Tuning an antibody Fv against archaeal Gar1

A threonine in a loop of Gar1, an H/ACA RNA-protein complex protein from a Desulfurococcaceae archaeon, lay where both chains of a designed antibody Fv met the target. Every structure and every verdict on binding described here came from computation, and none from experiment.

Target sequence, possibly a single domain of the protein: MIKLGYYLHKTPSGKLIVKISGKKPPKLGSRVVDSRGNLLGIVTDVIGPVSSPYAVIKPLTATLSLNQLEEVYVKPARGG

Starting Fv: VH: EVTLKESGPALVKPTQTLTLTCTFSGFSEPPSNLQFGWIRQPPGKALEWLANILRRDKKLYNPSLKNRLTISKDTSKNQVVLTMTNMDPVDTATYYCARAGTVRFDVWGQGTMVTVSS VL: DIQMTQSPSSLSASVGDRVTITCLASEDIELALAWYQQKPGKAPKLLIYAVDSLDSGVPSRFSGSGSGTDYTLTISSLQPEDFATYYCQQARKLPLTFGGGTKVEIK

This is the structural model for those sequences.
């Protein structure tokens, strides 16, 4: 797992917004997980200025419950 | 060592209310961050999801069991409680509590068998 | 509700066989799938979550694959301790639903 950044909030359309803390933007389609490896969603976009980018994540589970500023991680786009 | 243990009555009469308690211990996370679910299994049949309790006391229920279920968590007692009203013989099953993740139930109790019969 | 259809419902196999179990969802579940093993008289045990992620301590002979509506659990070389019933479970939408199970028996 590679640290992606910190969860900020949901958008009105239900997307998760993460402030990116890594040097390199994530690949689109990357799986996003919490610190325990629980699936949160996939990266669909990277927005904002180069100096302060944000990841946009489509949530994939009905049981998602994130705290503000919770650390989130990426796994490779393909697990195998 | 993490553990979950279900407790409650083995025999319940039709129309009575079932109360099951799951006692949890040994988790490294604060109890307020732990999430749990209840799943049942009738003898010889598949698993059926009942309810989850998520962080910040968010509760999710199987809609097929409309208004029969209540889930709660008491972090001071390390307990998760499931209440199910108006029990019927078709509710005879082994009832499991489990630690919940978003796509998984990764730690299960041993289960408790509940028989509903006159 | 999302229905999870497992096939086969049972199979007989020998130690060392490659075993494949399938799980078909009634709609796209977008990677929100887990697999469990259950032995008689015991609680289910998580094997795989998020399609292909092995739970801690699960032997590498277990693998998962799939996307969309079609998912597969594979045991590359069946061992004596693998004779059990296997369940898939989706977490894409509520209610959370399980497959009907696949019983793997000694031939």
């Amino acid at each position: 797992m590679i640290k992606l950044g910190y969860y900020l909030h949901k958008t009105p359309s239900g997307k998760l917004i993460v402030k990116i803390s890594g040097k390199k933007p994530p690949k689109l389609g990357s799986r996003v997980v919490d610190s325990r490896g629980n699936l949160l969603g996939i990266v669909t976009d990277v927005i904002g200025p180069v100096s302060s980018p944000y990841a946009v994540i489509k949530p994939l589970t009905a049981t998602l419950s994130l705290n503000q500023l919770e650390e989130v991680y990426v796994k490779p786009a393909r697990g195998g | 060592e993490v553990t979950l243990k279900e407790s409650g009555p083995a025999l319940v009469k039709p129309t009575q209310t079932l109360t099951l308690t799951c006692t949890f211990s040994g988790f490294s996370e604060p109890p307020s961050n732990l999430q749990f679910g209840w799943i049942r299994q009738p003898p010889g049949k598949a698993l059926e999801w009942l309810a989850n309790i998520l962080r910040r006391d968010k509760k999710l229920y199987n809609p097929s069991l409309k208004n029969r279920l209540t889930i709660s968590k008491d972090t001071s007692k390390n307990q998760v409680v499931l209440t199910m009203t108006n029990m019927d013989p078709v509710d005879t099953a082994t009832y499991y509590c489990a630690r919940a993740g978003t796509v998984r139930f990764d730690v299960w109790g041993q289960g408790t068998m509940v028989t509903v019969s006159s | 509700d999302i229905q999870m259809t497992q096939s086969p419902s049972s199979l007989s196999a020998s130690v060392g066989d490659r075993v494949t179990i399938t799980c078909l969802a009634s709609e796209d579940i977008e990677l929100a799938l887990a697999w469990y093993q259950q032995k008689p008289g015991k609680a289910p045990k998580l094997l795989i979550y998020a399609v292909d992620s092995l739970d801690s301590g699960v032997p590498s002979r277990f693998s998962g694959s799939g996307s969309g509506t079609d998912y597969t659990l594979t045991i590359s070389s069946l061992q004596p301790e693998d004779f059990a019933t296997y369940y898939c479970q989706q977490a894409r939408k509520l209610p959370l639903t399980f497959g009907g199970g696949t019983k793997v028996e000694i031939k």

Residues are numbered sequentially along each chain, without a standard antibody scheme. The threonine, target Thr63, touched heavy-chain Leu54, Leu60 and Thr102 and light-chain Leu96. Elsewhere the target presented hydrophobic Leu39 and Leu60, basic Arg31, Arg36, Lys58 and Lys75, and acidic Glu70. Each candidate was made from the best design so far, initially the starting Fv, and compared with it.

The predicted outcome of light-chain Asp52→Gln was a large loss of binding. This CDR-L2 aspartate had formed a salt bridge with target Arg31, whereas the glutamine variant could not be placed reliably on the target. An amide can form hydrogen bonds but has no charge, so the missing ion pair was a plausible cause.

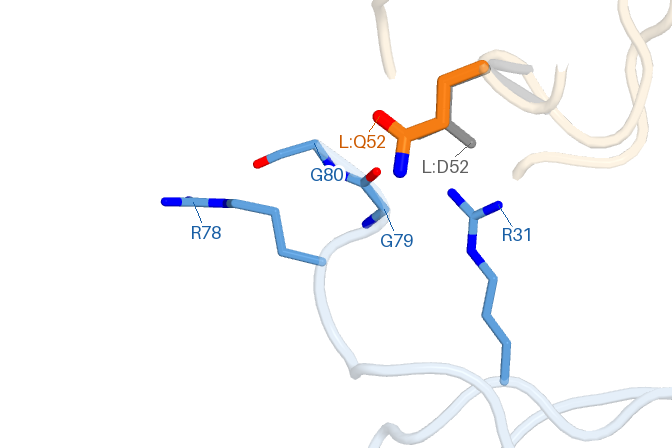
Light-chain Asp52→Gln is laid onto the earlier design's pose, with the old side chain gray, the new one orange, and target Arg31, Arg78, Gly79 and Gly80 blue. In every panel, a dashed line is a polar contact in that particular model; the discussion ignores those that don't recur across predictions.

For the heavy-chain Gly101→Thr candidate, modelled binding deteriorated sharply. The glycine, in CDR-H3, had only grazed target Asn38 and Thr63, and no dependable complex emerged with threonine. Those faint contacts did not explain the loss, though the loop may have needed glycine's small size or backbone freedom.

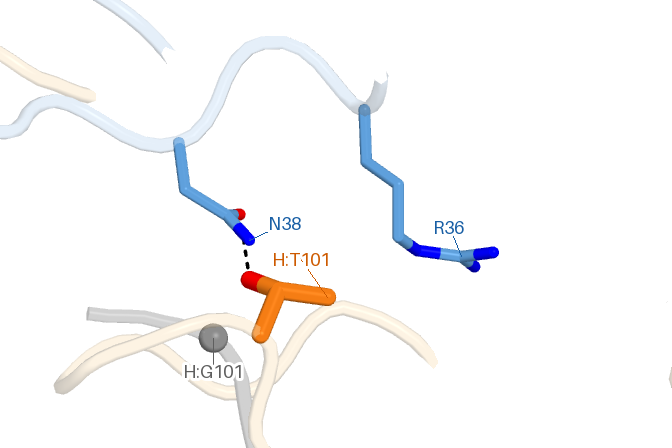
Heavy-chain Gly101→Thr is shown with target Arg36 and Asn38.

Upon heavy-chain Arg99→Gln, the complex was predicted to form far less readily. This CDR-H3 arginine had stood close to target Arg36, an apparently repulsive pairing, yet the neutral replacement left the binding arrangement uncertain. The contacts offered no explanation; perhaps the arginine supported the shape of its own loop.

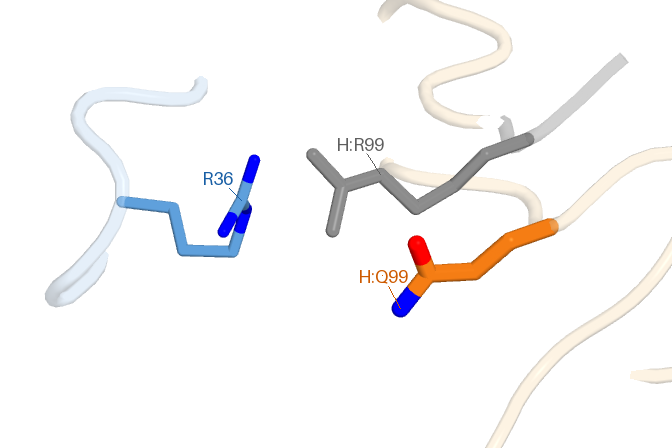
Heavy-chain Arg99→Gln is shown with target Arg36.

With light-chain Arg92→Lys, binding was expected to fall far below that of the best design so far. The CDR-L3 arginine had rested against target Leu60, near the like charge of target Lys58, and the lysine variant gave no trustworthy structure. Since both residues are positive, the shape or hydrogen bonding of arginine's flat guanidinium group may have mattered.

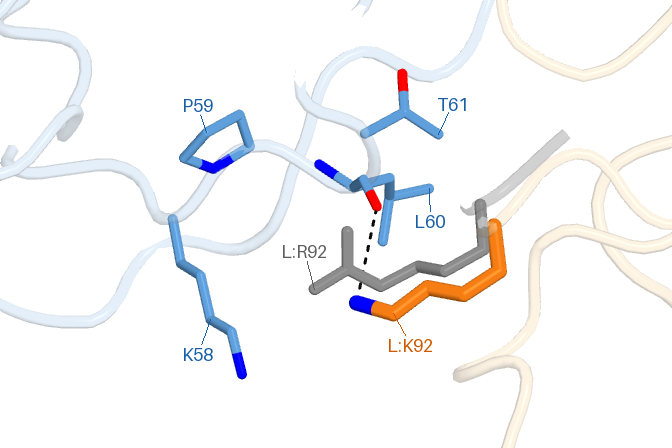
Light-chain Arg92→Lys appears beside target Lys58, Pro59, Leu60 and Thr61.

The heavy-chain Val103→Thr candidate was computed to bind much less tightly. In CDR-H3, the valine had lain against target Leu39; with threonine, the position of the Fv was unresolved. The two side chains have nearly the same shape, which suggested that a hydroxyl was a poor replacement for a methyl group at this hydrophobic contact.

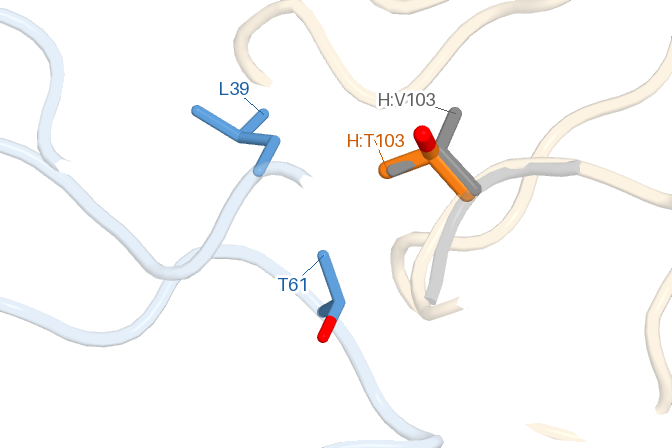
Heavy-chain Val103→Thr is drawn with target Leu39 and Thr61.

The outcome of light-chain Ser53→Asp was a gain in predicted binding. The CDR-L2 serine had made a hydrogen bond to target Lys75, while aspartate formed salt bridges with target Lys75 and Arg78. A short acidic side chain appeared to complement this basic patch, adding charge with little extra bulk. The substitution was carried forward in the new best design so far.

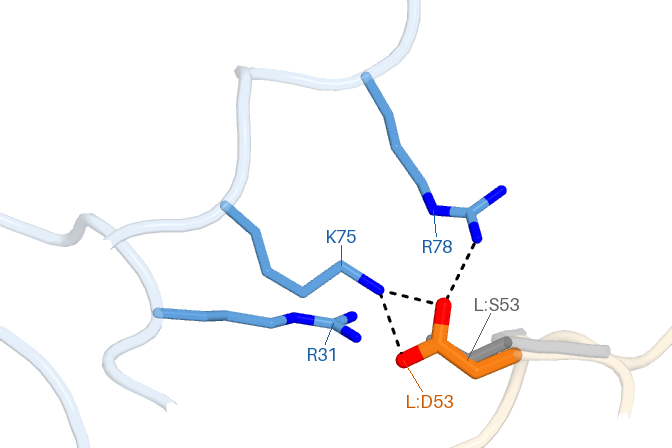
Light-chain Ser53→Asp is shown with target Arg31, Lys75 and Arg78.

For heavy-chain Leu54→Ile, binding was predicted to deteriorate. The CDR-H2 leucine had covered target Thr63 and Ser65, but isoleucine kept only the Ser65 contact, and neighbouring heavy-chain Arg55 lost a hydrogen bond to that serine's backbone. Moving the branch nearer the main chain probably spoiled the fit against the target loop, even with volume and hydrophobicity preserved.

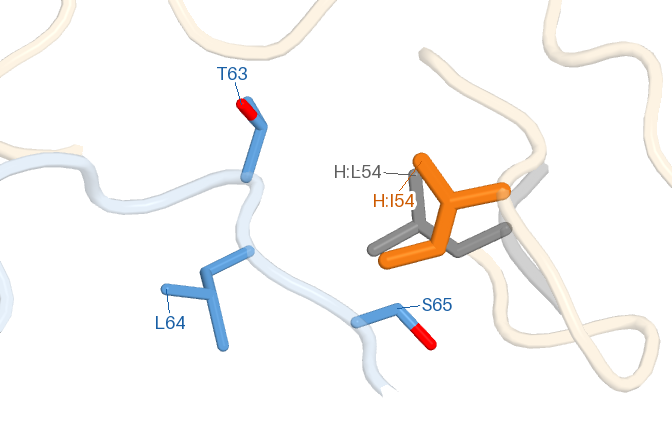
Heavy-chain Leu54→Ile appears beside target Thr63, Leu64 and Ser65.

Upon light-chain Leu31→Asp, the modelled complex formed less readily. The CDR-L1 leucine had only brushed target Arg31 and Leu39. Aspartate gained a salt bridge with target Arg78, and the backbone hydrogen bond of light-chain Ala50 switched from target Arg31 to Arg78. Meanwhile light-chain Asp52 lost its salt bridge with target Arg31, and heavy-chain Glu29 its packing against target Arg36. The new ion pair seemed to cost more in existing contacts than it returned.

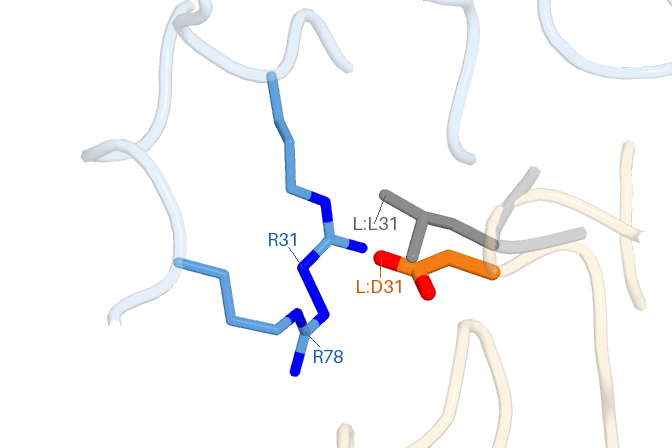
Light-chain Leu31→Asp is drawn with target Arg31 and Arg78.

Once light-chain Asp53→Glu was introduced, binding was expected to decrease greatly. Aspartate had paired with target Lys75 and Arg78, but glutamate yielded no credible placement of the Fv. The charge was unchanged, so the extra methylene group was the likely difficulty.

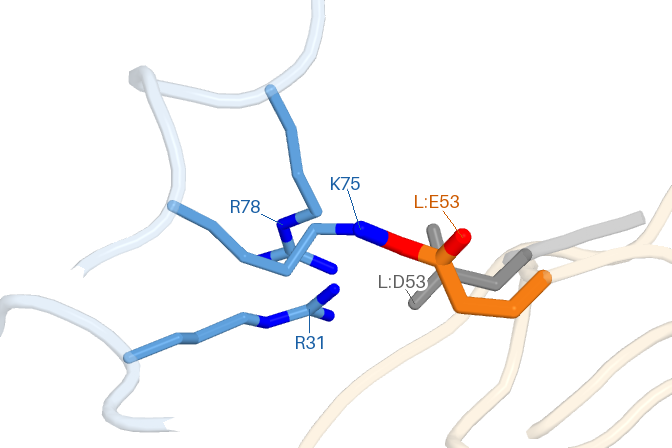
Light-chain Asp53→Glu is shown with target Arg31, Lys75 and Arg78.

The heavy-chain Arg55→Lys candidate was predicted to bind more tightly than the best design so far. At this CDR-H2 position, lysine preserved the salt bridge with target Glu70, the packing against target Ser65 and the hydrogen bond from its own backbone to that serine, but lacked arginine's bond to the serine's backbone. Nearby, heavy-chain Lys58 gained a hydrogen bond to the backbone of target Leu64, while heavy-chain Arg56 lost its bonds to target Asn67 and the Leu66 backbone. The loop may have settled more comfortably, although this mixed exchange did not clearly explain the gain. Heavy-chain Lys55 was carried forward alongside light-chain Asp53.

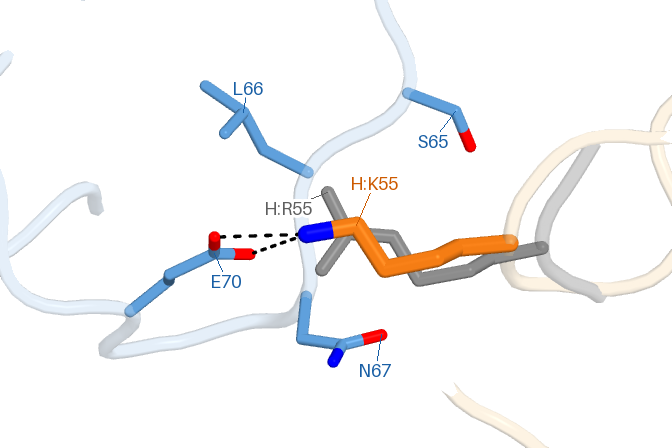
Heavy-chain Arg55→Lys appears beside target Ser65, Leu66, Asn67 and Glu70.

The computed outcome of light-chain Asp53→Asn was a large loss of binding. In place of the complex with salt bridges to target Lys75 and Arg78, there was only an uncertain arrangement. Asparagine is about the size of aspartate, which pointed to the value of the charge. That could not be the whole explanation, however, because the smaller neutral serine had been tolerated.

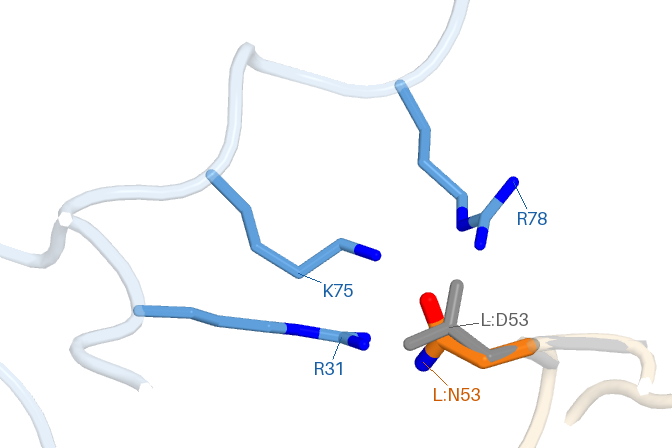
Light-chain Asp53→Asn is laid onto the earlier design's pose, with target Arg31, Lys75 and Arg78.

For the light-chain Ala91→Leu candidate, predicted binding weakened. Both residues joined the CDR-L3 backbone to that of target Ala62 through a hydrogen bond. Leucine added a backbone hydrogen bond to target Thr61, and light-chain Leu31 came against target Leu39, but heavy-chain Lys58 lost its bond to the backbone of target Leu64. The larger side chain may have shifted the Fv, improving local contacts at the expense of the overall fit.

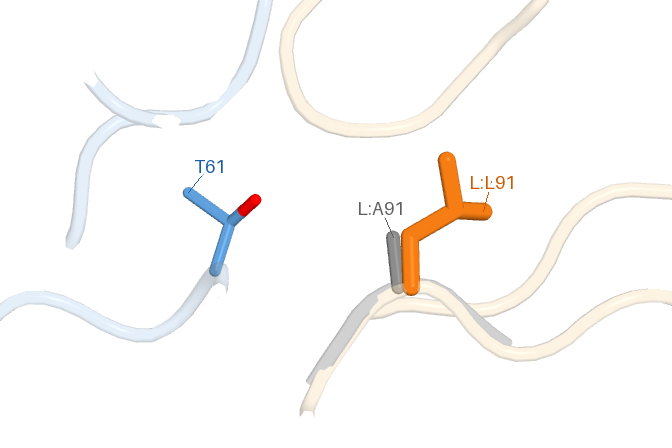
Light-chain Ala91→Leu is drawn with target Thr61.

Upon light-chain Asp53→Ile, the complex was computed to form much less readily. Isoleucine leaned against target Lys75 but could not reproduce the salt bridges with that residue and Arg78. Farther away, heavy-chain Asp106 lost a salt bridge with target Arg36, and heavy-chain Arg104 no longer lay near that like charge. Hydrophobic contact appeared to be poor compensation for the lost ion pairs.

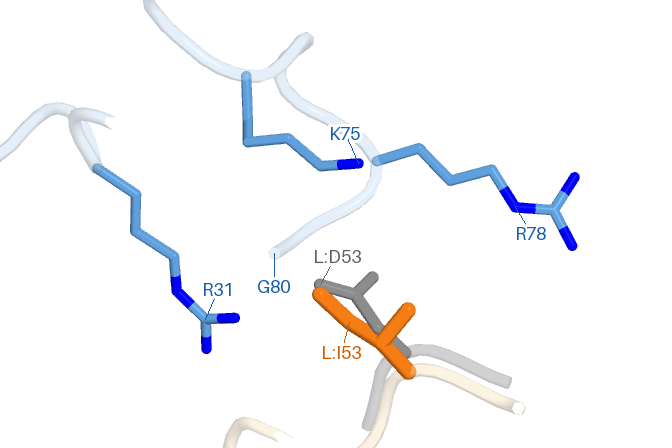
Light-chain Asp53→Ile is shown with target Arg31, Lys75, Arg78 and Gly80.

With heavy-chain Gln35→Glu, binding was expected to stay about level. Either residue at this CDR-H1 position made only glancing contact with target Ser65, so the new charge had no evident partner on the target. Heavy-chain Arg56 regained its hydrogen bonds to target Asn67 and the Leu66 backbone, while heavy-chain Lys58 lost its bond to target Leu64. These changes may have offset each other, and the substitution was not kept.

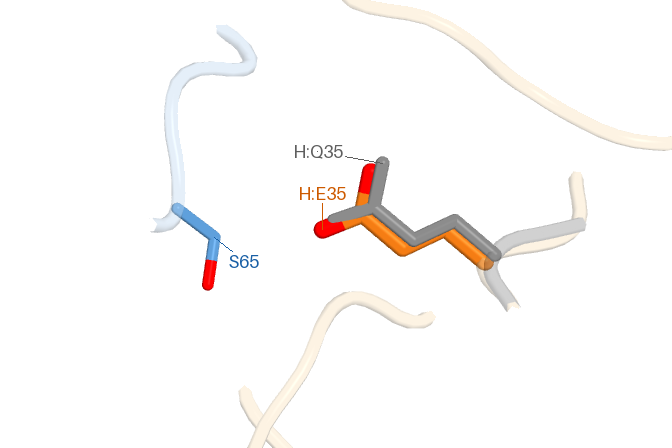
Heavy-chain Gln35→Glu appears beside target Ser65.

The light-chain Asp53→Leu candidate was modelled as binding far less tightly. It removed the carboxylate that had engaged target Lys75 and Arg78, and no reliable complex was obtained. Taken with serine, glutamate, asparagine and isoleucine, leucine suggested that this position tolerated a small hydroxyl-bearing residue but preferred aspartate's combination of short reach and negative charge.

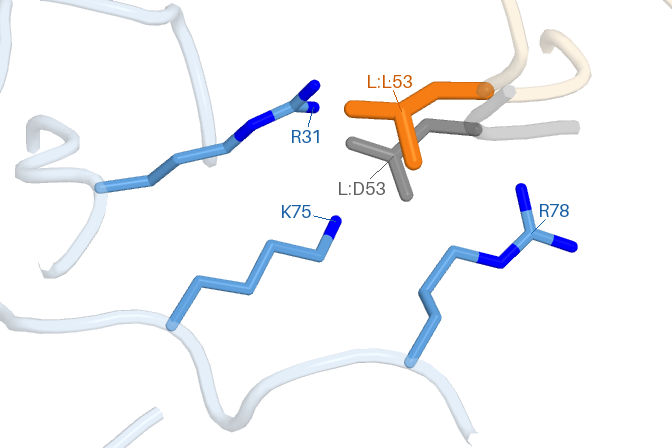
Light-chain Asp53→Leu is drawn with target Arg31, Lys75 and Arg78.

The outcome of light-chain Leu31→Ile was no real change in predicted binding. In the best design so far, leucine lay against target Arg31 and Leu60; isoleucine kept those contacts and also reached target Leu39. The position seemed to accept either hydrophobic shape more readily than it had accepted aspartate. Leucine was retained.

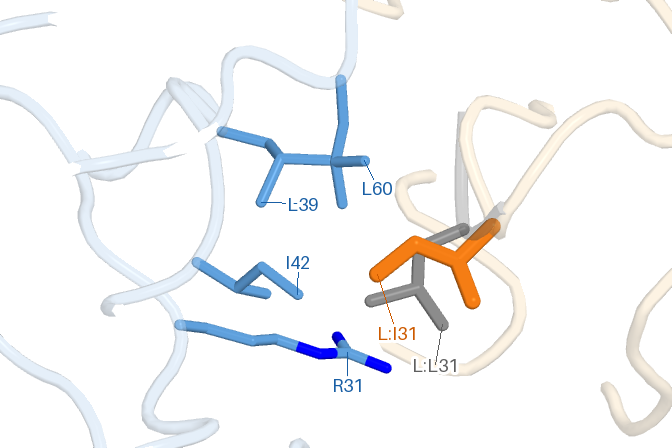
Light-chain Leu31→Ile is shown with target Arg31, Leu39, Ile42 and Leu60.

For heavy-chain Thr102→Arg, computed binding deteriorated severely. The CDR-H3 threonine had nestled against target Asn38 and Thr61, with hydrogen bonds from its hydroxyl to the backbone of target Leu39 and from its own backbone to target Thr63. The arginine variant had no well-defined binding arrangement. A long, charged side chain probably could not occupy this close-fitting polar site.

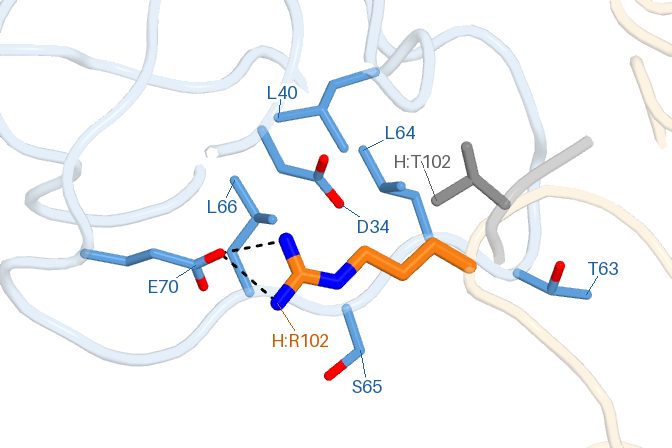
Heavy-chain Thr102→Arg appears with target Asp34, Leu40, Thr63, Leu64, Ser65, Leu66 and Glu70.

The best design overall combined light-chain Ser53→Asp with heavy-chain Arg55→Lys. Its predicted binding was far better than that of the starting Fv, and its interface was modelled with confidence.

Final Fv: VH: EVTLKESGPALVKPTQTLTLTCTFSGFSEPPSNLQFGWIRQPPGKALEWLANILKRDKKLYNPSLKNRLTISKDTSKNQVVLTMTNMDPVDTATYYCARAGTVRFDVWGQGTMVTVSS VL: DIQMTQSPSSLSASVGDRVTITCLASEDIELALAWYQQKPGKAPKLLIYAVDDLDSGVPSRFSGSGSGTDYTLTISSLQPEDFATYYCQQARKLPLTFGGGTKVEIK

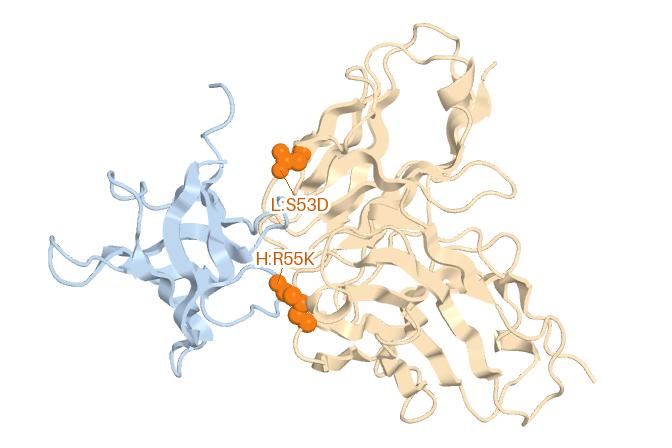
The whole final complex is shown with the target pale blue, the binder pale orange, and the side chains from light-chain Ser53→Asp and heavy-chain Arg55→Lys as orange spheres.

The predictions favored a binder that met target Arg31, Lys75 and Arg78 with aspartates at light-chain positions 52 and 53. Along the target loop containing Thr63 and Ser65, they preferred leucine at heavy-chain position 54, followed by lysine at 55 to pair with target Glu70. In heavy-chain CDR-H3, they favored glycine at 101, a compact hydrogen-bonding threonine at 102, and hydrophobic valine at 103 against target Leu39. Heavy-chain Arg99 and light-chain Arg92 fared better than their replacements despite the positive charges nearby. There was latitude for leucine or isoleucine at light-chain position 31, and for glutamine or glutamate at heavy-chain position 35.

On the same computed evidence, the changes to avoid were neutralizing either CDR-L2 aspartate, lengthening light-chain Asp53, adding bulk at heavy-chain positions 101 and 102 or light-chain position 91, and placing a polar group at heavy-chain position 103 or an acid at light-chain position 31. Even against this largely basic site, an added negative charge was favored only where it reached a partner without displacing an existing salt bridge.